Client: The target is a DUF2750 domain-containing protein from Gammaproteobacteria, named for a domain of unknown function, and the sequence here may be only one domain of it. The binder is a 72-residue minibinder.

Target: MSNMHILEQVIVASLEPMVHEAEEKGLWFYHLTEDGEEIWCSPGFLQKEQSEGRLVIAPEHWELRNPIGYMAKLANDCQDIVDEYNEMARRLKIEETLELITHSTNPADQR

Starting design: SIAEVIYYIERLNKLKAQLQQVIKKLNEELAKANPKEAKKIRKRLKKTKKYLKKTIDAIGEAEELLAKMINQ

Modelled complex:
């Protein structure tokens, strides 16, 4: 118990210079996990998570990056969701039109 | 830069509105869907709502960043 508490305190203290730099420069914390997931944290969010013991990662795993990269990626992901929906909706409209044409030209119905 | 932050705030606000419309349309489709279609629609709805929340949060944090940049 005390060793985990002490180790967490050491990690949090070792990040203070990076937090100060990030706040001065308007940068965010970036970490790419081994699974390929990107973690982006504002300095305030990082400090909150650390105080609650949830995101205690040593300084050598973090990079300070311009949050423009995060906003760009988020915008692209959101655009993909919108584009995927619009493509689906377009295809459904085409299918409805084809069904109407097929129904209209069914010889049994028209005879 | 300030210009880049402004650009992305504007882009994210447009995407926020589009995601809200996608959610509205998906809910309308869900009301008419059979069980198989409803399952697919719910998955898309969950992902879309997740990204809407991320977008709203990112806009708020970007506006705070912009305010700090202007006041320096």
């Amino acid at each position: 118990m005390s060793n985990m508490h002490i180790l967490e305190q050491v990690i949090v203290a070792s990040l203070e210079p990076m937090v100060h730099e990030a706040e001065e420069k308007g940068l965010w914390f970036y970490h790419l996990t081994e699974d390929g997931e990107e973690i982006w944290c504002s300095p305030g969010f990082l400090q909150k998570e650390q105080s609650e013991g949830r995101l205690v990662i040593a300084p050598e795993h973090w990079e300070l990056r311009n949050p423009i990269g995060y906003m760009a990626k988020l915008a692209n992901d959101c655009q993909d969701i919108v584009d995927e929906y619009n493509e689906m909706a377009r295809r459904l409209k085409i299918e409805e039109t084809l069904e109407l044409i097929t129904h209209s030209t069914n010889p049994a119905d028209q005879r | 830069s300030i210009a880049e932050v402004i650009y992305y705030i504007e882009r994210l606000n447009k995407l926020k509105a589009q995601l809200q419309q996608v959610i509205k349309k998906l809910n309308e489709e869900l009301a008419k869907a059979n069980p198989k279609e409803a399952k697919k629609i719910r998955k898309r709805l969950k992902k879309t709502k997740k990204y809407l929340k991320k977008t709203i949060d990112a806009i708020g944090e970007a506006e705070e960043l912009l305010a700090k940049m202007i006041n320096q």

What does the site look like, and how does the starting design sit on it?

Consultant: The site is mostly helical. The target's I68, M71, L74, A75, C78, I81, V82 and Y85 form a largely greasy surface, with charged residues such as E37, D77 and E84 around it. W28, W40, C41 and S42 add a patch of strand and loop. The binder lays two helices here. Helix 1 runs from E4 and Y8, near the target's I68, through L12, L15 and L19 to K25 and L26, near Y85. Helix 2 brings Y51 to L74, D77, C78 and I81, and E61 to W28 and S42. Everything said here about structure and effect is computed, from predicted complexes judged at their interface, and not measured.

Client: The first candidate is L12F/A17P/E61R. In the starting design, the binder's L12 touches the target's M71, L74 and A75, A17 has no steady contact, and E61 rests on W28 and S42 with a hydrogen bond to S42. What happens?

Consultant: Predicted affinity is essentially unchanged, so the starting design remains the current lead. F12 keeps all three of L12's neighbors, P17 still touches nothing, and R61 stays on W28 but loses S42. One greasy side chain standing in for another at 12 probably helps keep things level, though the three replacements can't be separated here.

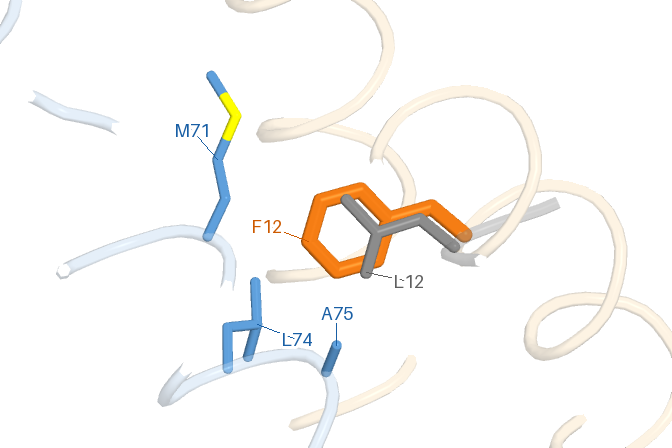
L12F beside the target's M71, L74 and A75, with the old side chain in gray, the new one in orange and the target's residues in blue. Each close-up shows one of several predicted models, with close polar atoms joined by dashes; the description keeps to bonds found in a majority of the models.

Client: Next is E4F/T55L/Q72H. E4 lies against the target's I68, T55 only grazes L74 and C78, and Q72, in the end loop, skims E24.

Consultant: This one is predicted to be tolerated, with no real gain, and the current lead stands. F4 stays on I68, L55 now sits firmly against L74 and C78, and H72 has no lasting contact. L12 loses its touch on L74, which may offset what L55 adds.

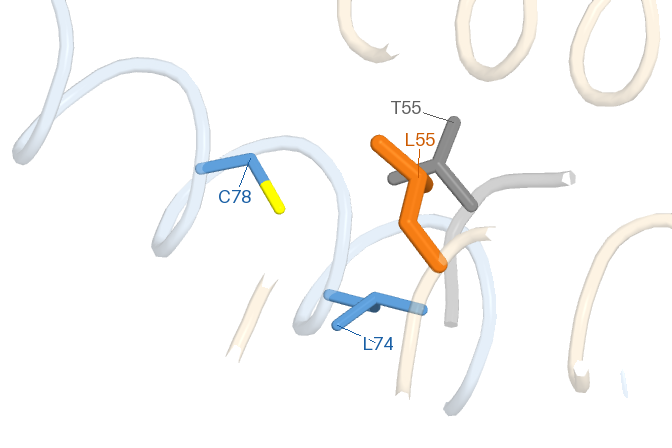
T55L beside the target's L74 and C78.

Client: What about A17S/N27E/E28K? All three positions are on helix 1, and none has a steady contact with the target.

Consultant: The prediction shows no meaningful change, and the lead is kept. S17, E27 and K28 remain clear of the target, which probably explains why altering polarity and charge there matters so little.

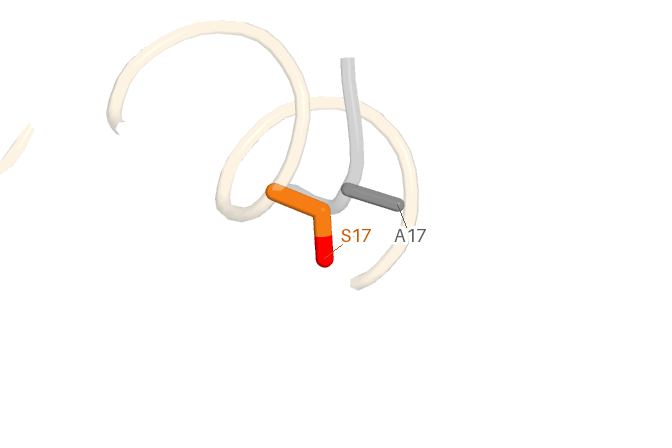
A17S, with no target residue close enough to be drawn.

Client: Now T55L on its own, where T55 makes only slight contact with the target's L74 and C78.

Consultant: Predicted affinity stays level, and the lead is not replaced. L55 does settle against L74 and C78, as a larger, greasier side chain should, but L19 gives up its contact with V82. That loss may cancel the gain.

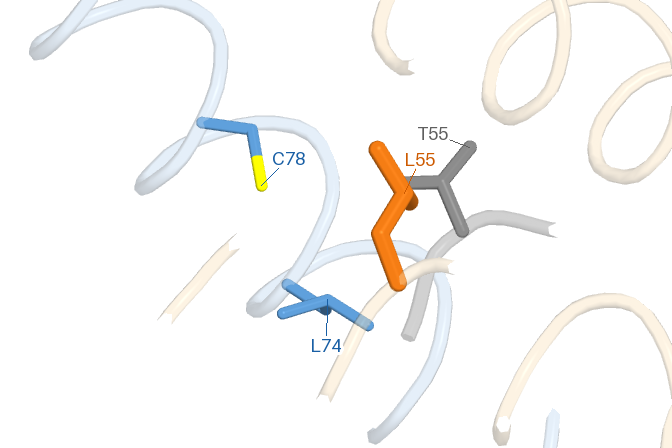
T55L, made alone, beside the target's L74 and C78.

Client: The next candidate is D57F. D57 is on helix 2 and has no steady contact with the target.

Consultant: D57F comes out ahead in the prediction and becomes the current lead, so F57 is carried forward. The new side chain reaches the target's F45, which D57 did not. A likely reason is that an aromatic ring suits a phenylalanine neighbor better than a small charged group does.

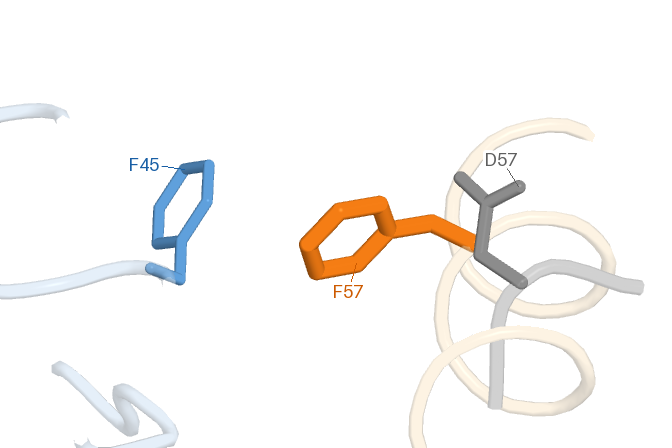
D57F beside the target's F45.

Client: With F57 in place, L12F is tried alone. L12 touches the target's M71, L74 and A75.

Consultant: It is predicted to be neutral, and the lead keeps L12. F12 holds the same three residues, so the greasy contact is probably preserved without being improved.

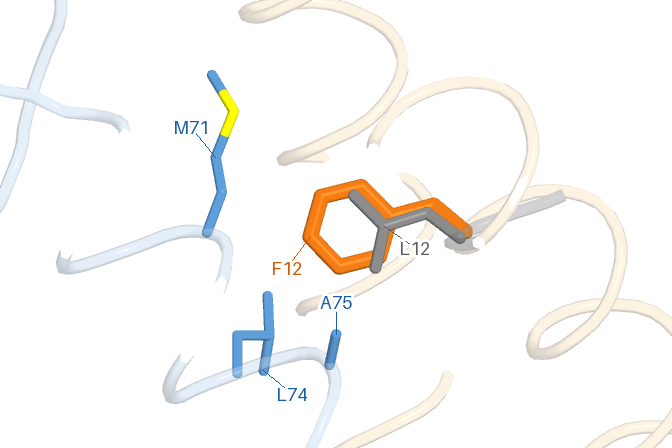
L12F, made alone, beside the target's M71, L74 and A75.

Client: Then E4F/T48L/L65K. E4 meets the target's I68, T48 meets I81, and L65 lightly touches G26 and P67.

Consultant: Predicted affinity is much lower, and the lead stays as it was. F4 and L48 keep their partners, while K65 rests on P67 and no longer reaches G26. Elsewhere, L19 loses I81 and E29 loses its hydrogen bond to Y85. Those losses fit the drop, but the contacts don't show which replacement causes it.

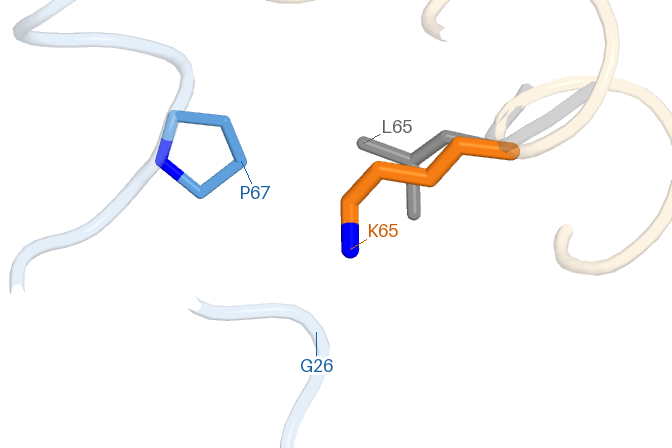
L65K beside the target's G26 and P67, with the old binder laid onto the new pose.

Client: K68F is next, near the end of helix 2, where K68 has no steady contact.

Consultant: No real difference is predicted, and the lead holds. F68 finds nothing on the target either. E61 gains a hydrogen bond to the backbone of S42, yet this brings no visible benefit.

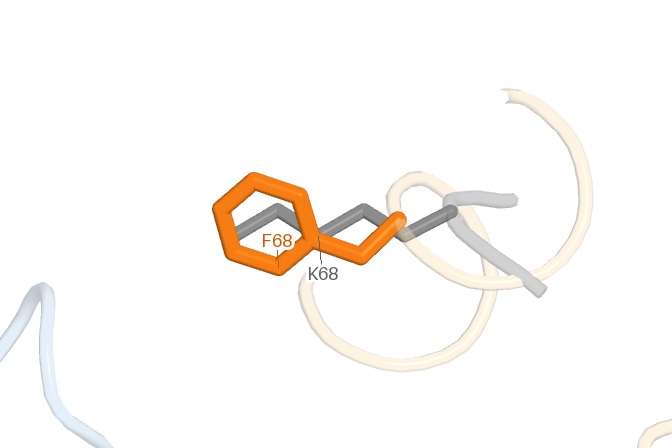
K68F, with no target residue close enough to be drawn.

Client: What does L12I do, given that L12 sits among the target's M71, L74 and A75?

Consultant: The replacement is predicted to be tolerated, and L12 remains in the lead. I12 keeps M71 but loses its firm contact with L74 and A75. It is still greasy and similar in size, which may be enough at this spot.

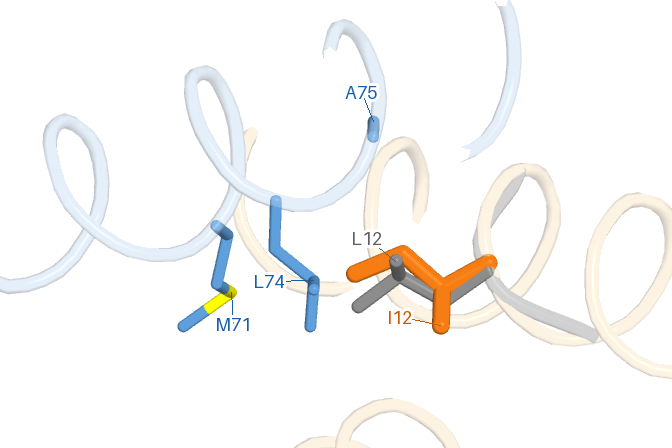
L12I beside the target's M71, L74 and A75.

Client: Now K25Q/L26F/F57L. K25 and L26 both lie on the target's Y85, and F57 lies on F45.

Consultant: The candidate matches the lead without passing it, so all three old residues stay. Q25 remains on Y85, F26 touches Y85 and also M88, and L57 holds F45. E61 also regains contact with S42. Greasy contact is largely kept at 26 and 57, which fits a level result.

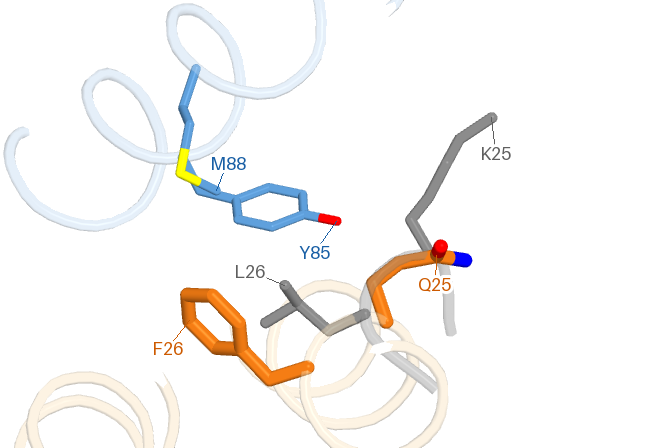
K25Q and L26F beside the target's Y85 and M88.

Client: E29R/R44K/L65K follows. E29 hydrogen-bonds to the target's Y85, R44 skims E84, Y85 and M88, and L65 grazes G26 and P67.

Consultant: This combination is predicted to be damaging, and it is not adopted. R29 trades the Y85 hydrogen bond for contact with L92, K44 rests on M88, and K65 has only a light touch on G26 and W28. L19 also loses V82, and A62 loses M71. The lost hydrogen bond and greasy contacts may explain the fall, but no single replacement can be blamed.

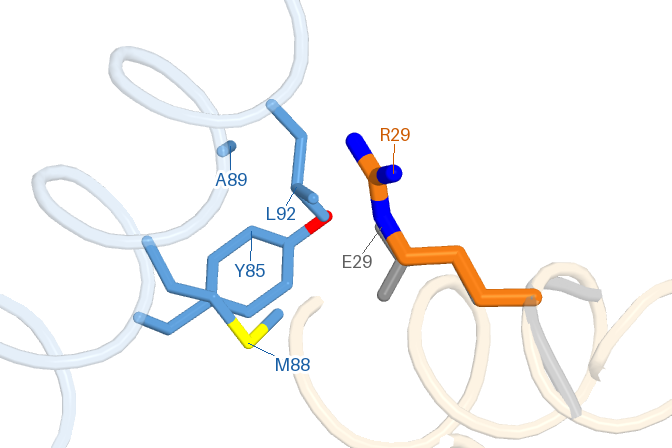
E29R beside the target's Y85, M88, A89 and L92, with the old binder laid onto the new pose.

Client: E61R is now tried alone on the lead, where E61 lies against the target's W28 and hydrogen-bonds to S42.

Consultant: It is expected to reduce affinity, so E61 stays. R61 still covers W28, but the hydrogen bond to S42 is gone. Losing that polar link is the likely reason, and this time no other replacement clouds the result.

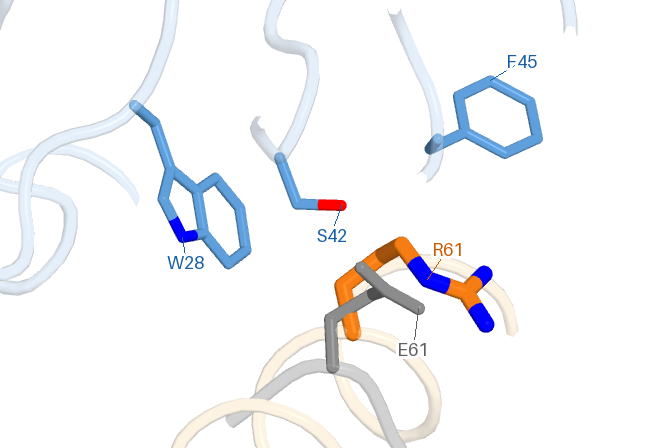
E61R beside the target's W28, S42 and F45.

Client: How does K25M fare? K25 lies along the target's Y85.

Consultant: Predicted affinity holds steady, and K25 is retained. M25 makes the same contact with Y85, so the lysine's charge probably matters little here.

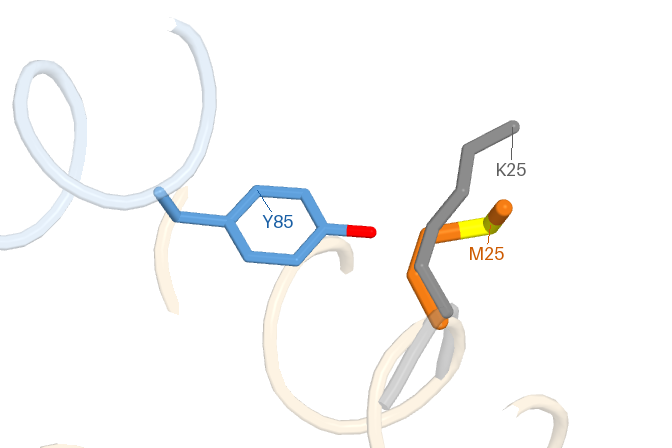
K25M beside the target's Y85.

Client: The next candidate is R11W/A58E/E61K. R11 touches the target's A75 and hydrogen-bonds to N76, A58 touches Y70, and E61 holds W28 and S42.

Consultant: It falls far behind in the prediction, and the lead is unchanged. W11 keeps A75 but loses N76, E58 gains L74 and a hydrogen bond to Y70, and K61 only brushes S42. The whole binder shifts: V22 picks up V82, while L12 loses M71 and both Q18 and L19 lose V82. The shift could reflect the bulk of tryptophan or either of the other replacements.

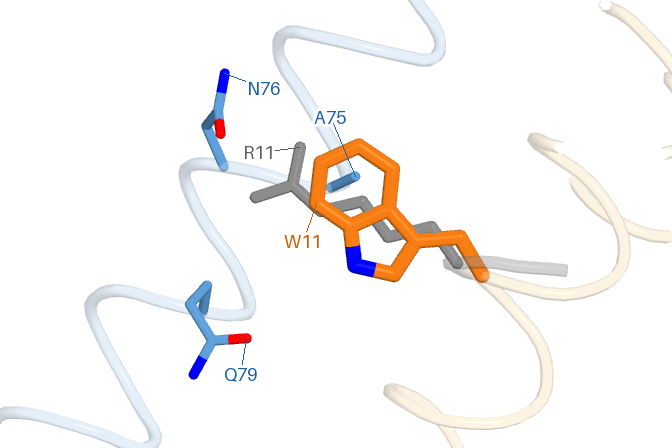
R11W beside the target's A75, N76 and Q79.

Client: V22I adds a little bulk on helix 1, where V22 meets the target's Y85.

Consultant: The change makes no clear difference in the prediction, and V22 stays. I22 touches V82 as well as Y85, but L19 loses V82, so one greasy contact may simply stand in for another.

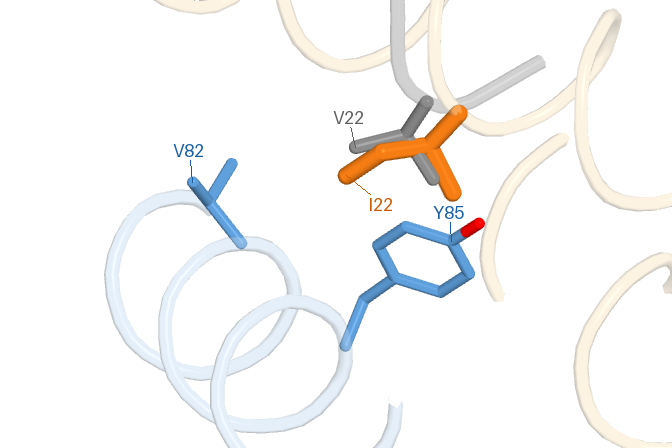
V22I beside the target's V82 and Y85.

Client: Then R11T/E29D/F57Q. R11 touches the target's A75 and hydrogen-bonds to N76, E29 hydrogen-bonds to Y85, and F57 lies on F45.

Consultant: Taken together, these are predicted to be advantageous, and T11, D29 and Q57 all enter the new current lead. T11 barely reaches A75, and D29 keeps the hydrogen bond to Y85. Q57 stays on F45 and adds a side-chain hydrogen bond to the backbone of W40. V22 gains V82, and E61 gains C41 and now bonds to the backbone of S42, while Y8 loses I68. Q57's added polar link is a plausible contributor, but the three replacements were never separated.

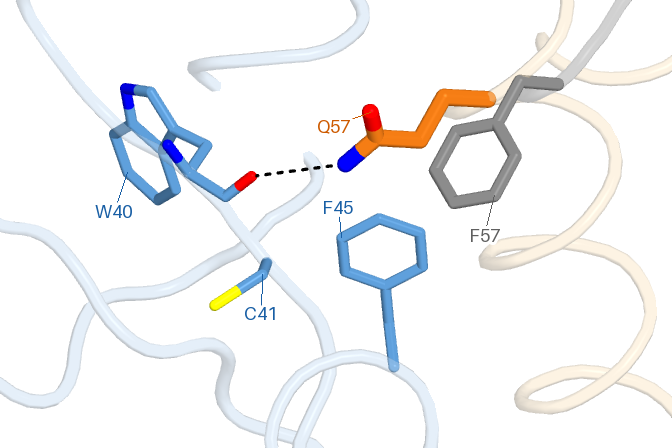
F57Q beside the target's W40, C41 and F45.

Client: Last, L15F/R44Y/K50R on that lead. L15 sits on the target's A75, C78 and Q79, R44 skims E84, Y85 and M88, and K50 forms a salt bridge with E37.

Consultant: The candidate comes out behind in the prediction, and the lead is kept. F15 holds all of L15's neighbors, Y44 only skims E84, and R50 has no steady contact. Y8 regains I68 and E61 regains its bond to S42, but Q18 and V22 lose V82, and L19 loses C78. The missing salt bridge may contribute, since R50 has the right charge but not the contact.

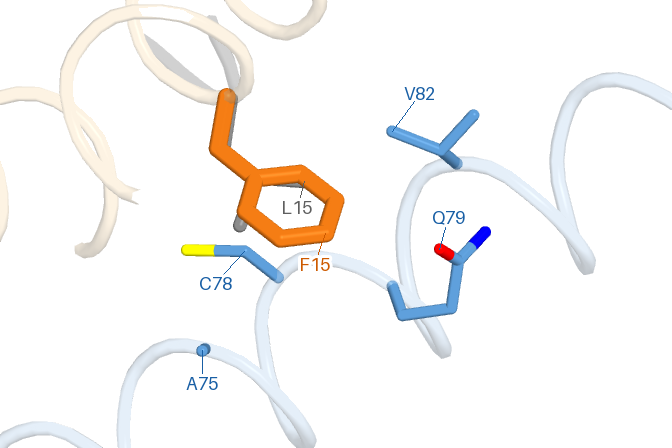
L15F beside the target's A75, C78, Q79 and V82.

Client: So which design finishes best, and what does this target want from a binder?

Consultant: The best is the R11T/E29D/F57Q candidate. It differs from the starting design by R11T, E29D and D57Q, and its predicted affinity is far higher than the start's.

Final design: SIAEVIYYIETLNKLKAQLQQVIKKLNEDLAKANPKEAKKIRKRLKKTKKYLKKTIQAIGEAEELLAKMINQ

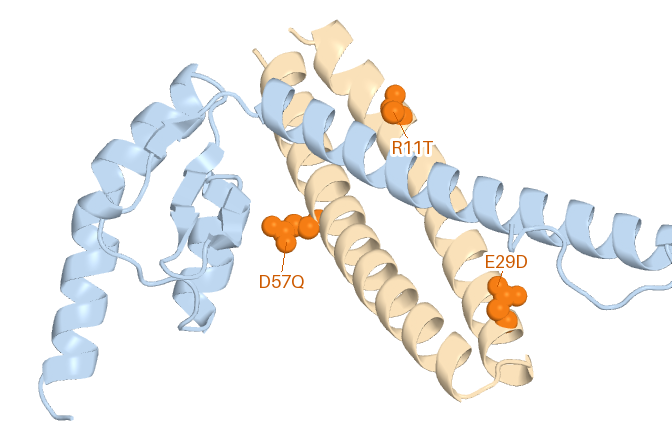
The whole final complex, with the target in pale blue, the binder in pale orange, and the side chains that differ from the start as orange spheres.

Consultant: The predictions favor a greasy stripe on helix 1. L12, L15, L19, V22 and L26 cover the target's surface from M71 to Y85. Position 12 accepts leucine, phenylalanine or isoleucine, and 22 accepts valine or isoleucine, so swaps of similar character there bring no gain. Position 25 needs only a side chain that can lie along Y85, charged or not.

On helix 2, position 57 should reach F45. Phenylalanine does so and improves on aspartate, and glutamine, which also bonds to W40's backbone, is in the best design. Position 61 favors glutamate, close to W28 and S42. Arginine there is harmful when tested alone on the F57 lead, though it passed without harm among other changes in the starting design.

Some lessons are less certain because edits came together. An acidic residue at 29 keeps the bond to Y85, and K50 pairs with E37, so both seem worth keeping. Lysine at 65 appears only in candidates that fall behind, which makes it a doubtful choice. Changes at 17 and 68, which stay clear of the target, offer little either way. Above all, a new contact is worth little if it costs L19 its hold on C78, I81 and V82.